# Editing a minibinder against an HD domain protein

A lone tyrosine sits among leucines and charged side chains in the binding site of our target, an HD domain-containing protein from Burkholderiales.

Target sequence: MKLLDAYKLAATLHAGQVDKGGRPYIEHLSRVFIRVLEQGGERDQQIAALLHDAIEDGHTTEDSLLELGVPRTAVELIAVLTRREGQSYSDYIRGVLARDRAALVKRCDLADNLDEERLNVLAPQVSQRLKAKYGGALSILDGLVQDAA

Starting 80-residue minibinder: MSLKERFVYMAKVLIKDEAESFSEEQKKDPETQEAVEVFYEAAERIGSDSEKAFKALDILAKLVSGSLTPEEAKEKLSKV

That tyrosine is target Tyr7, and the binder meets the surrounding surface with its first and fourth helices. All structures and binding effects here are computed, with none tested experimentally. Each step edits the running best, initially the starting binder.

## Step 1: E20F, S50N, L57S

Binder Glu20 forms a salt bridge with target Lys2, Ser50 hydrogen-bonds to target Glu27, and Leu57 rests against target Leu4 and Tyr7. As a result of these edits, much of the predicted affinity is lost. No reliable complex emerges, though losing a charge pair and a hydrophobic contact together is a plausible cause.

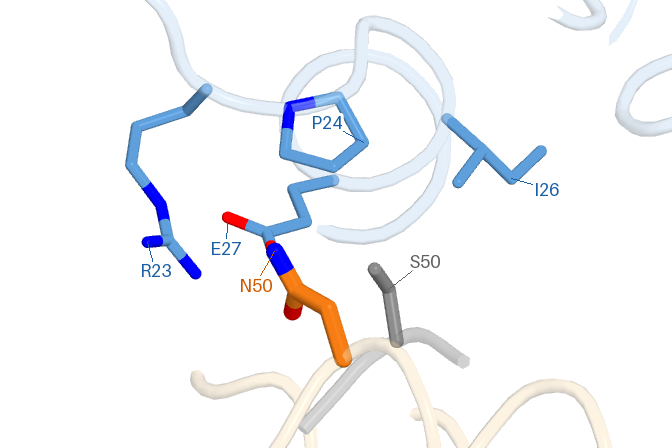
S50N overlaid on the earlier pose near target Ile26 and Glu27, with the old side chain gray, the new one orange and target residues blue. The close-ups each come from a single predicted structure, whose polar contacts are dashed; the description keeps to bonds found in a majority of the models.

## Step 2: L14I, D17S, E20P

Binder Leu14 touches target Leu3, Tyr7 and Phe33. Binder Asp17 hydrogen-bonds to target Lys2 and Leu3 and pairs with target Arg43, while Glu20 pairs with target Lys2. Compared with the running best, this trio is predicted to reduce affinity sharply. The binder's placement becomes uncertain, perhaps because both acids are gone and proline disrupts helices.

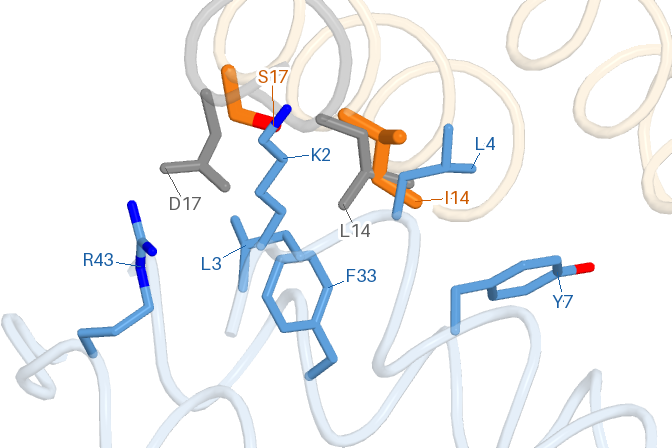
L14I and D17S near target Leu3, Tyr7, Phe33 and Arg43.

## Step 3: L3H, R6Y, Y9R

Early in helix 1, binder Leu3 grazes target Arg31, and Tyr9 touches target Leu37. Binder Arg6 contacts target Ile34 and Glu38 but lies near the like-charged target Arg35. Following these edits, the binder is expected to bind more tightly, and it becomes the running best.

Binder His3 hydrogen-bonds to target Asp115 and contacts target Arg31, Glu117 and Arg118. Tyr6 lies against target Glu27, Ser30 and Arg31, while Arg9 takes over target Ile34 and Glu38. Moving the arginine may keep its salt bridge while easing repulsion, though no edit can be credited alone.

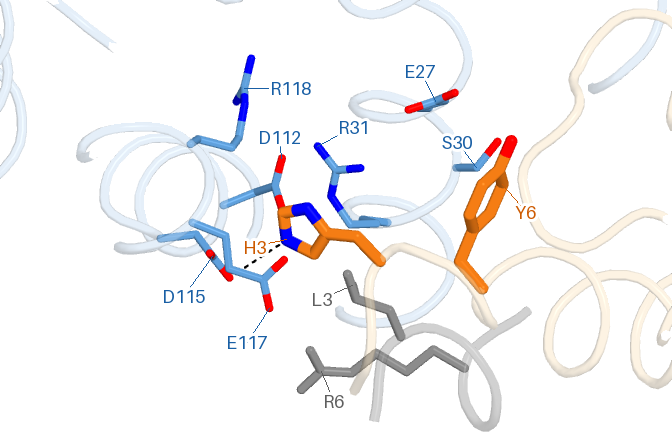
R6Y and L3H near target Glu27, Arg31 and Asp115.

## Step 4: H3Q, A53V, D58K

Binder His3 reaches target Asp115, Ala53 brushes target Tyr7, and Asp58 pairs with target Lys8. This variant should bind about as well as the running best, which stays in place.

Binder Gln3 hydrogen-bonds to target Ser30 and Arg31, Val53 still only skims target Tyr7, and Lys58 finds no lasting partner. The new hydrogen bonds may offset the lost salt bridge.

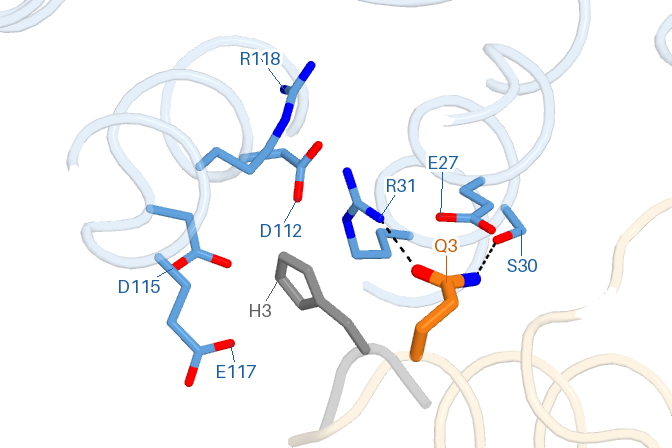
H3Q near target Glu27, Ser30 and Arg31.

## Step 5: R9N, L14R, E18P

Binder Arg9 pairs with target Glu38, Leu14 now nestles among target Leu3, Leu4 and Tyr7, and Glu18 touches target Leu4. With these edits, modeled affinity falls steeply. There is no dependable structure to inspect, but a charge in a hydrophobic patch, a helical proline and a lost salt bridge could all contribute.

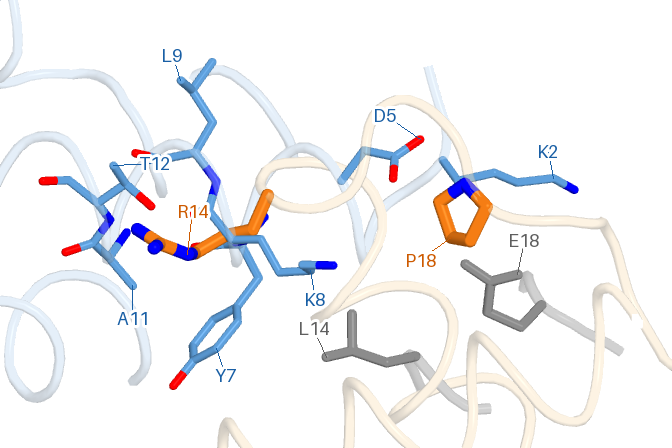
L14R and E18P overlaid on the earlier pose, with target Lys2, Asp5 and Tyr7.

## Step 6: E18S, E20L, S21A

Binder Glu18 leans on target Leu4, while Glu20 and Ser21 both hold target Lys2. Replacing all three is predicted to reduce affinity greatly.

Binder Ser18 and Leu20 make no stable contacts, Ala21 scarcely reaches target Lys2, and Leu14 slips off target Leu4 and Tyr7. This polar edge may help seat its hydrophobic neighbors.

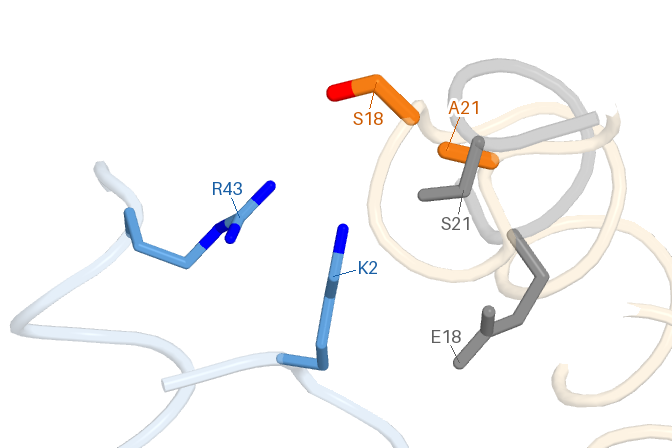
E18S and S21A with target Lys2 and Arg43, the old binder overlaid on the new pose.

## Step 7: M10Q, L14H, E18V

Binder Met10 sits among target Tyr7, Ser30, Phe33 and Ile34, while Leu14 and Glu18 share target Leu4. Following these edits, the binder is expected to bind far less tightly. Its position is unresolved; glutamine and histidine are probably too polar for this largely oily surface.

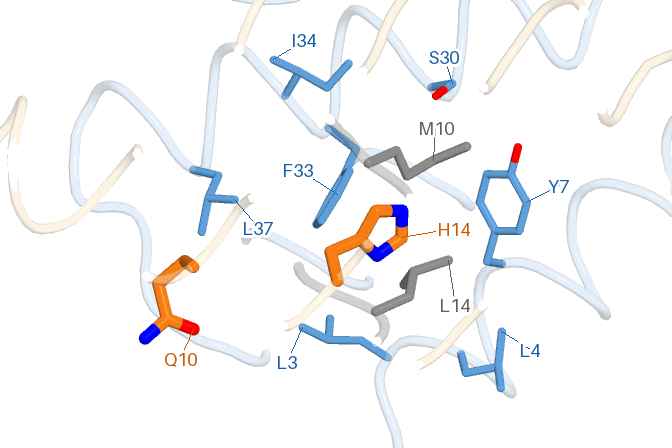
L14H and M10Q near target Leu3, Tyr7 and Phe33.

## Step 8: Y6F, L14R

Binder Tyr6 lies along target Glu27, Ser30 and Arg31, and Leu14 covers target Leu3, Leu4 and Tyr7. This variant should bind much less tightly than the running best, and it has no trustworthy pose. Burying arginine seems costlier than removing a hydroxyl, but the two effects are not separated.

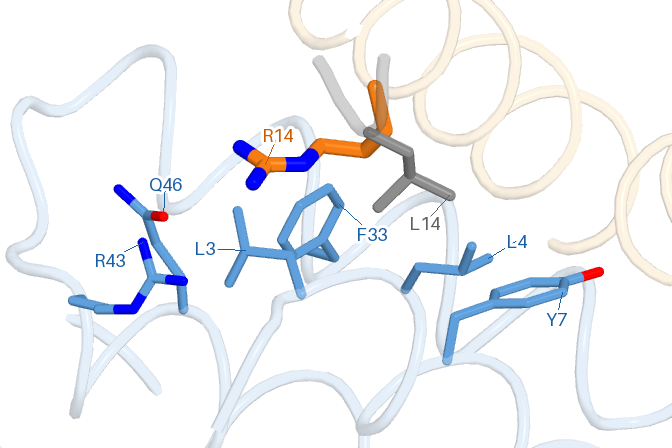
L14R overlaid on the earlier pose near target Leu3, Leu4 and Tyr7.

## Step 9: H3N, E18N

Binder His3 engages target Arg31, Asp115, Glu117 and Arg118, and Glu18 touches target Leu4. As a result of the two edits, predicted affinity is lost.

Binder Asn18 keeps its contact, but Asn3 only hydrogen-bonds to target Arg31, and Asp17 and Glu20 lose bonds to target Lys2. Thinner contact at both ends of helix 1 may explain the decline.

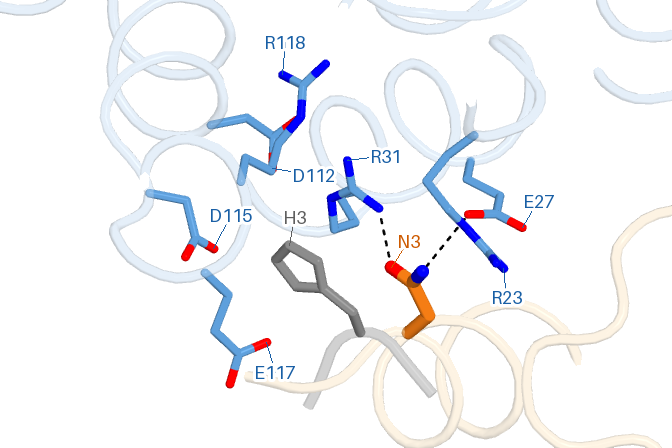
H3N near target Arg31, Asp115 and Glu117.

## Step 10: L14D, E20P

Binder Leu14 occupies the patch beside target Tyr7, and Glu20 pairs with target Lys2. Compared with the running best, these edits are predicted to reduce affinity severely. No clear binding mode remains, plausibly because aspartate resists burial and proline strains the helix.

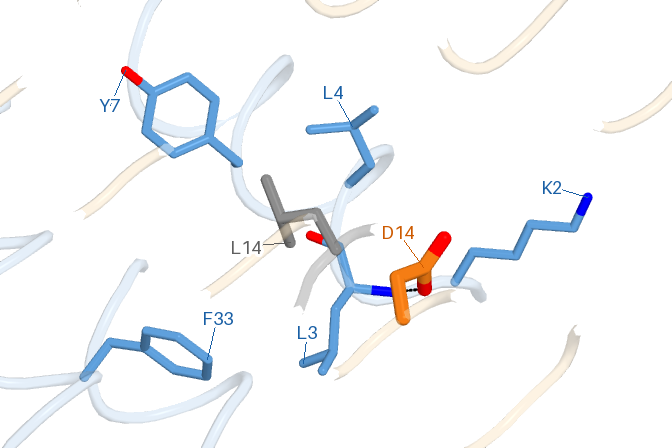
L14D near target Leu3, Leu4 and Tyr7.

## Step 11: L14R, F54W

Binder Leu14 touches target Leu3, Leu4 and Tyr7, while Phe54 on helix 4 covers target Lys8 and Ala11. Following both edits, binding is expected to be far weaker, with no settled geometry. Tryptophan may crowd the interface, though suspicion again falls on a charge at position 14.

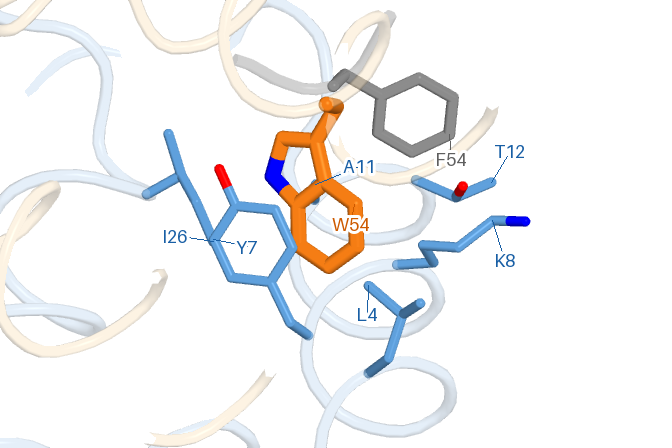
F54W overlaid on the earlier pose near target Lys8 and Ala11.

## Step 12: D17V, F54D

Binder Asp17 links target Arg43 and the backbone of target Leu3, while Phe54 rests on target Lys8 and Ala11. This variant should bind far less tightly than the running best. Its contacts are uncertain, but valine cannot make aspartate's polar bonds, and aspartate probably substitutes poorly for a nonpolar ring.

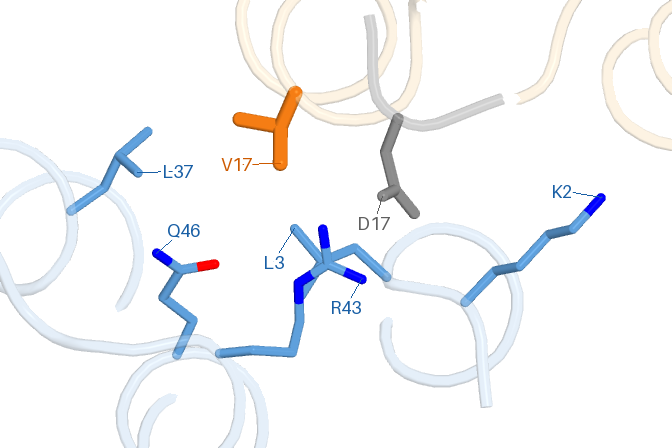
D17V near target Lys2, Leu3 and Arg43.

## Step 13: M10F, L14W

Binder Met10 and Leu14, a helical turn apart, both touch target Tyr7. With both made aromatic, computed affinity drops heavily, and the binder cannot be placed reliably. The two bulky side chains together may exceed the available room.

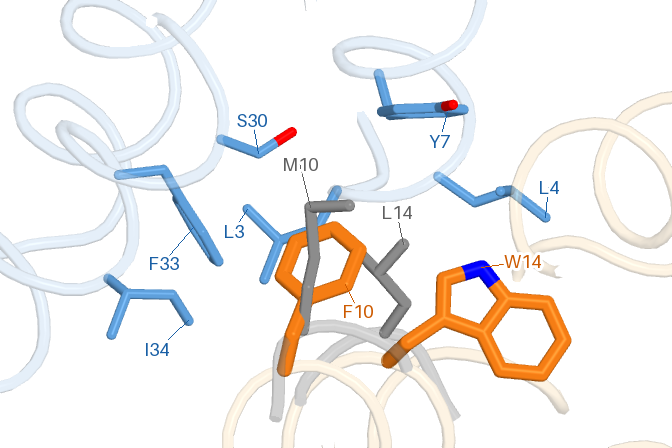
M10F and L14W near target Leu4, Tyr7 and Phe33.

## Step 14: S21D, F54L, A61K

Binder Ser21 hydrogen-bonds to target Lys2, Phe54 covers target Lys8 and Ala11, and Ala61 just reaches target Leu4. These edits are predicted to enhance affinity, and all three join the running best.

Binder Asp21 forms a salt bridge with target Lys2, Lys61 forms another with target Asp5, and Leu54 adds contact with target Tyr7. Matched charges and the leucine's fit may together outweigh some packing lost by binder His3.

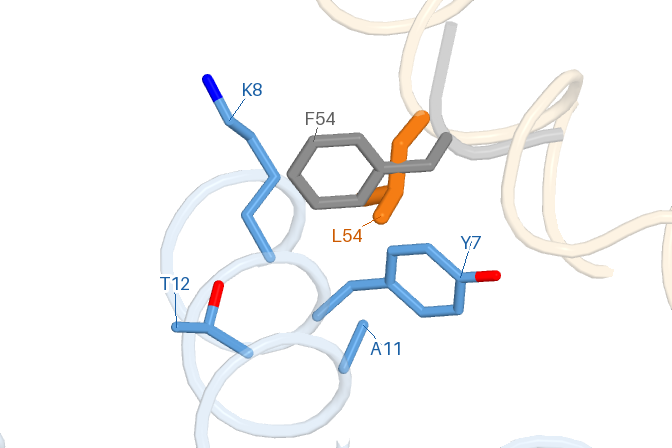
F54L near target Tyr7, Lys8 and Ala11.

## Step 15: M10F, A53I

Binder Met10 currently contacts target Tyr7, Ser30 and Phe33, while Ala53 hardly reaches target Tyr7. Following these edits, the binder is expected to bind far more tightly, making it the running best.

Binder Phe10 keeps methionine's partners and adds target Ile34 and Leu50. Ile53 presses against target Tyr7, and His3 engages target Arg31 and Asp115. Fuller hydrophobic packing is the likely reason. M10F also appears in step 13, which suggests the trouble there involves Trp14, although other positions differ too.

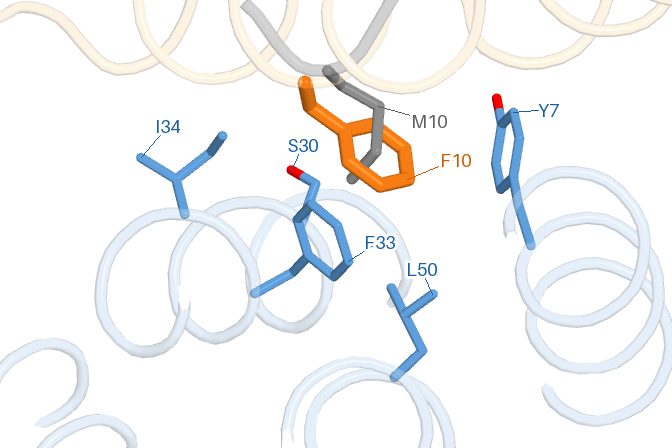
M10F near target Tyr7, Phe33, Ile34 and Leu50.

## Step 16: H3R, V13W, D17G

Binder His3 hydrogen-bonds to target Arg31 and Asp115, Val13 touches target Phe33 and Leu37, and Asp17 bridges target Lys2 and Arg43. This variant should bind much less tightly than the running best. No convincing complex forms, possibly because glycine removes the salt bridges while the larger side chains crowd their neighbors.

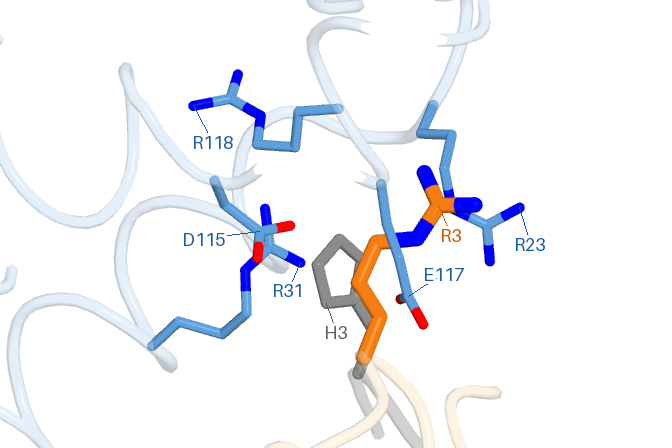
H3R near target Arg31, Asp115 and Arg118.

## The final design

The best design overall comes from step 15 and carries L3H, R6Y, Y9R, M10F, S21D, A53I, F54L and A61K. It is predicted to bind far more tightly than the start, through a confidently modeled interface.

Final sequence: MSHKEYFVRFAKVLIKDEAEDFSEEQKKDPETQEAVEVFYEAAERIGSDSEKILKALDILKKLVSGSLTPEEAKEKLSKV

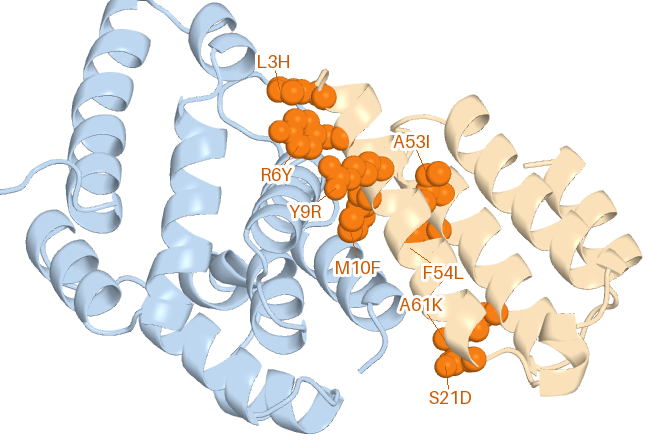
The final complex, with the target pale blue, the binder pale orange and the changed side chains as orange spheres.

## What this target wants

The predictions favor a hydrophobic collar around target Tyr7, built from binder Phe10, Leu14, Ile53, Leu54 and Leu57, with Val13 covering target Phe33 and Leu37.

Around it, they favor complementary charges: binder Asp17 and Asp21 for target Lys2, Asp17 also for target Arg43, Arg9 for target Glu38, and Lys61 for target Asp5. Binder Asp58 pairs with target Lys8 but appears more negotiable. Near target Arg31, the models favor binder Tyr6 and a hydrogen-bonding histidine, or perhaps glutamine, at position 3.

They disfavor replacing binder Leu14 or Asp17, putting proline in helix 1, and stripping away the polar partners of target Lys2. Every such variant fares far worse in the models, though each also carries other edits.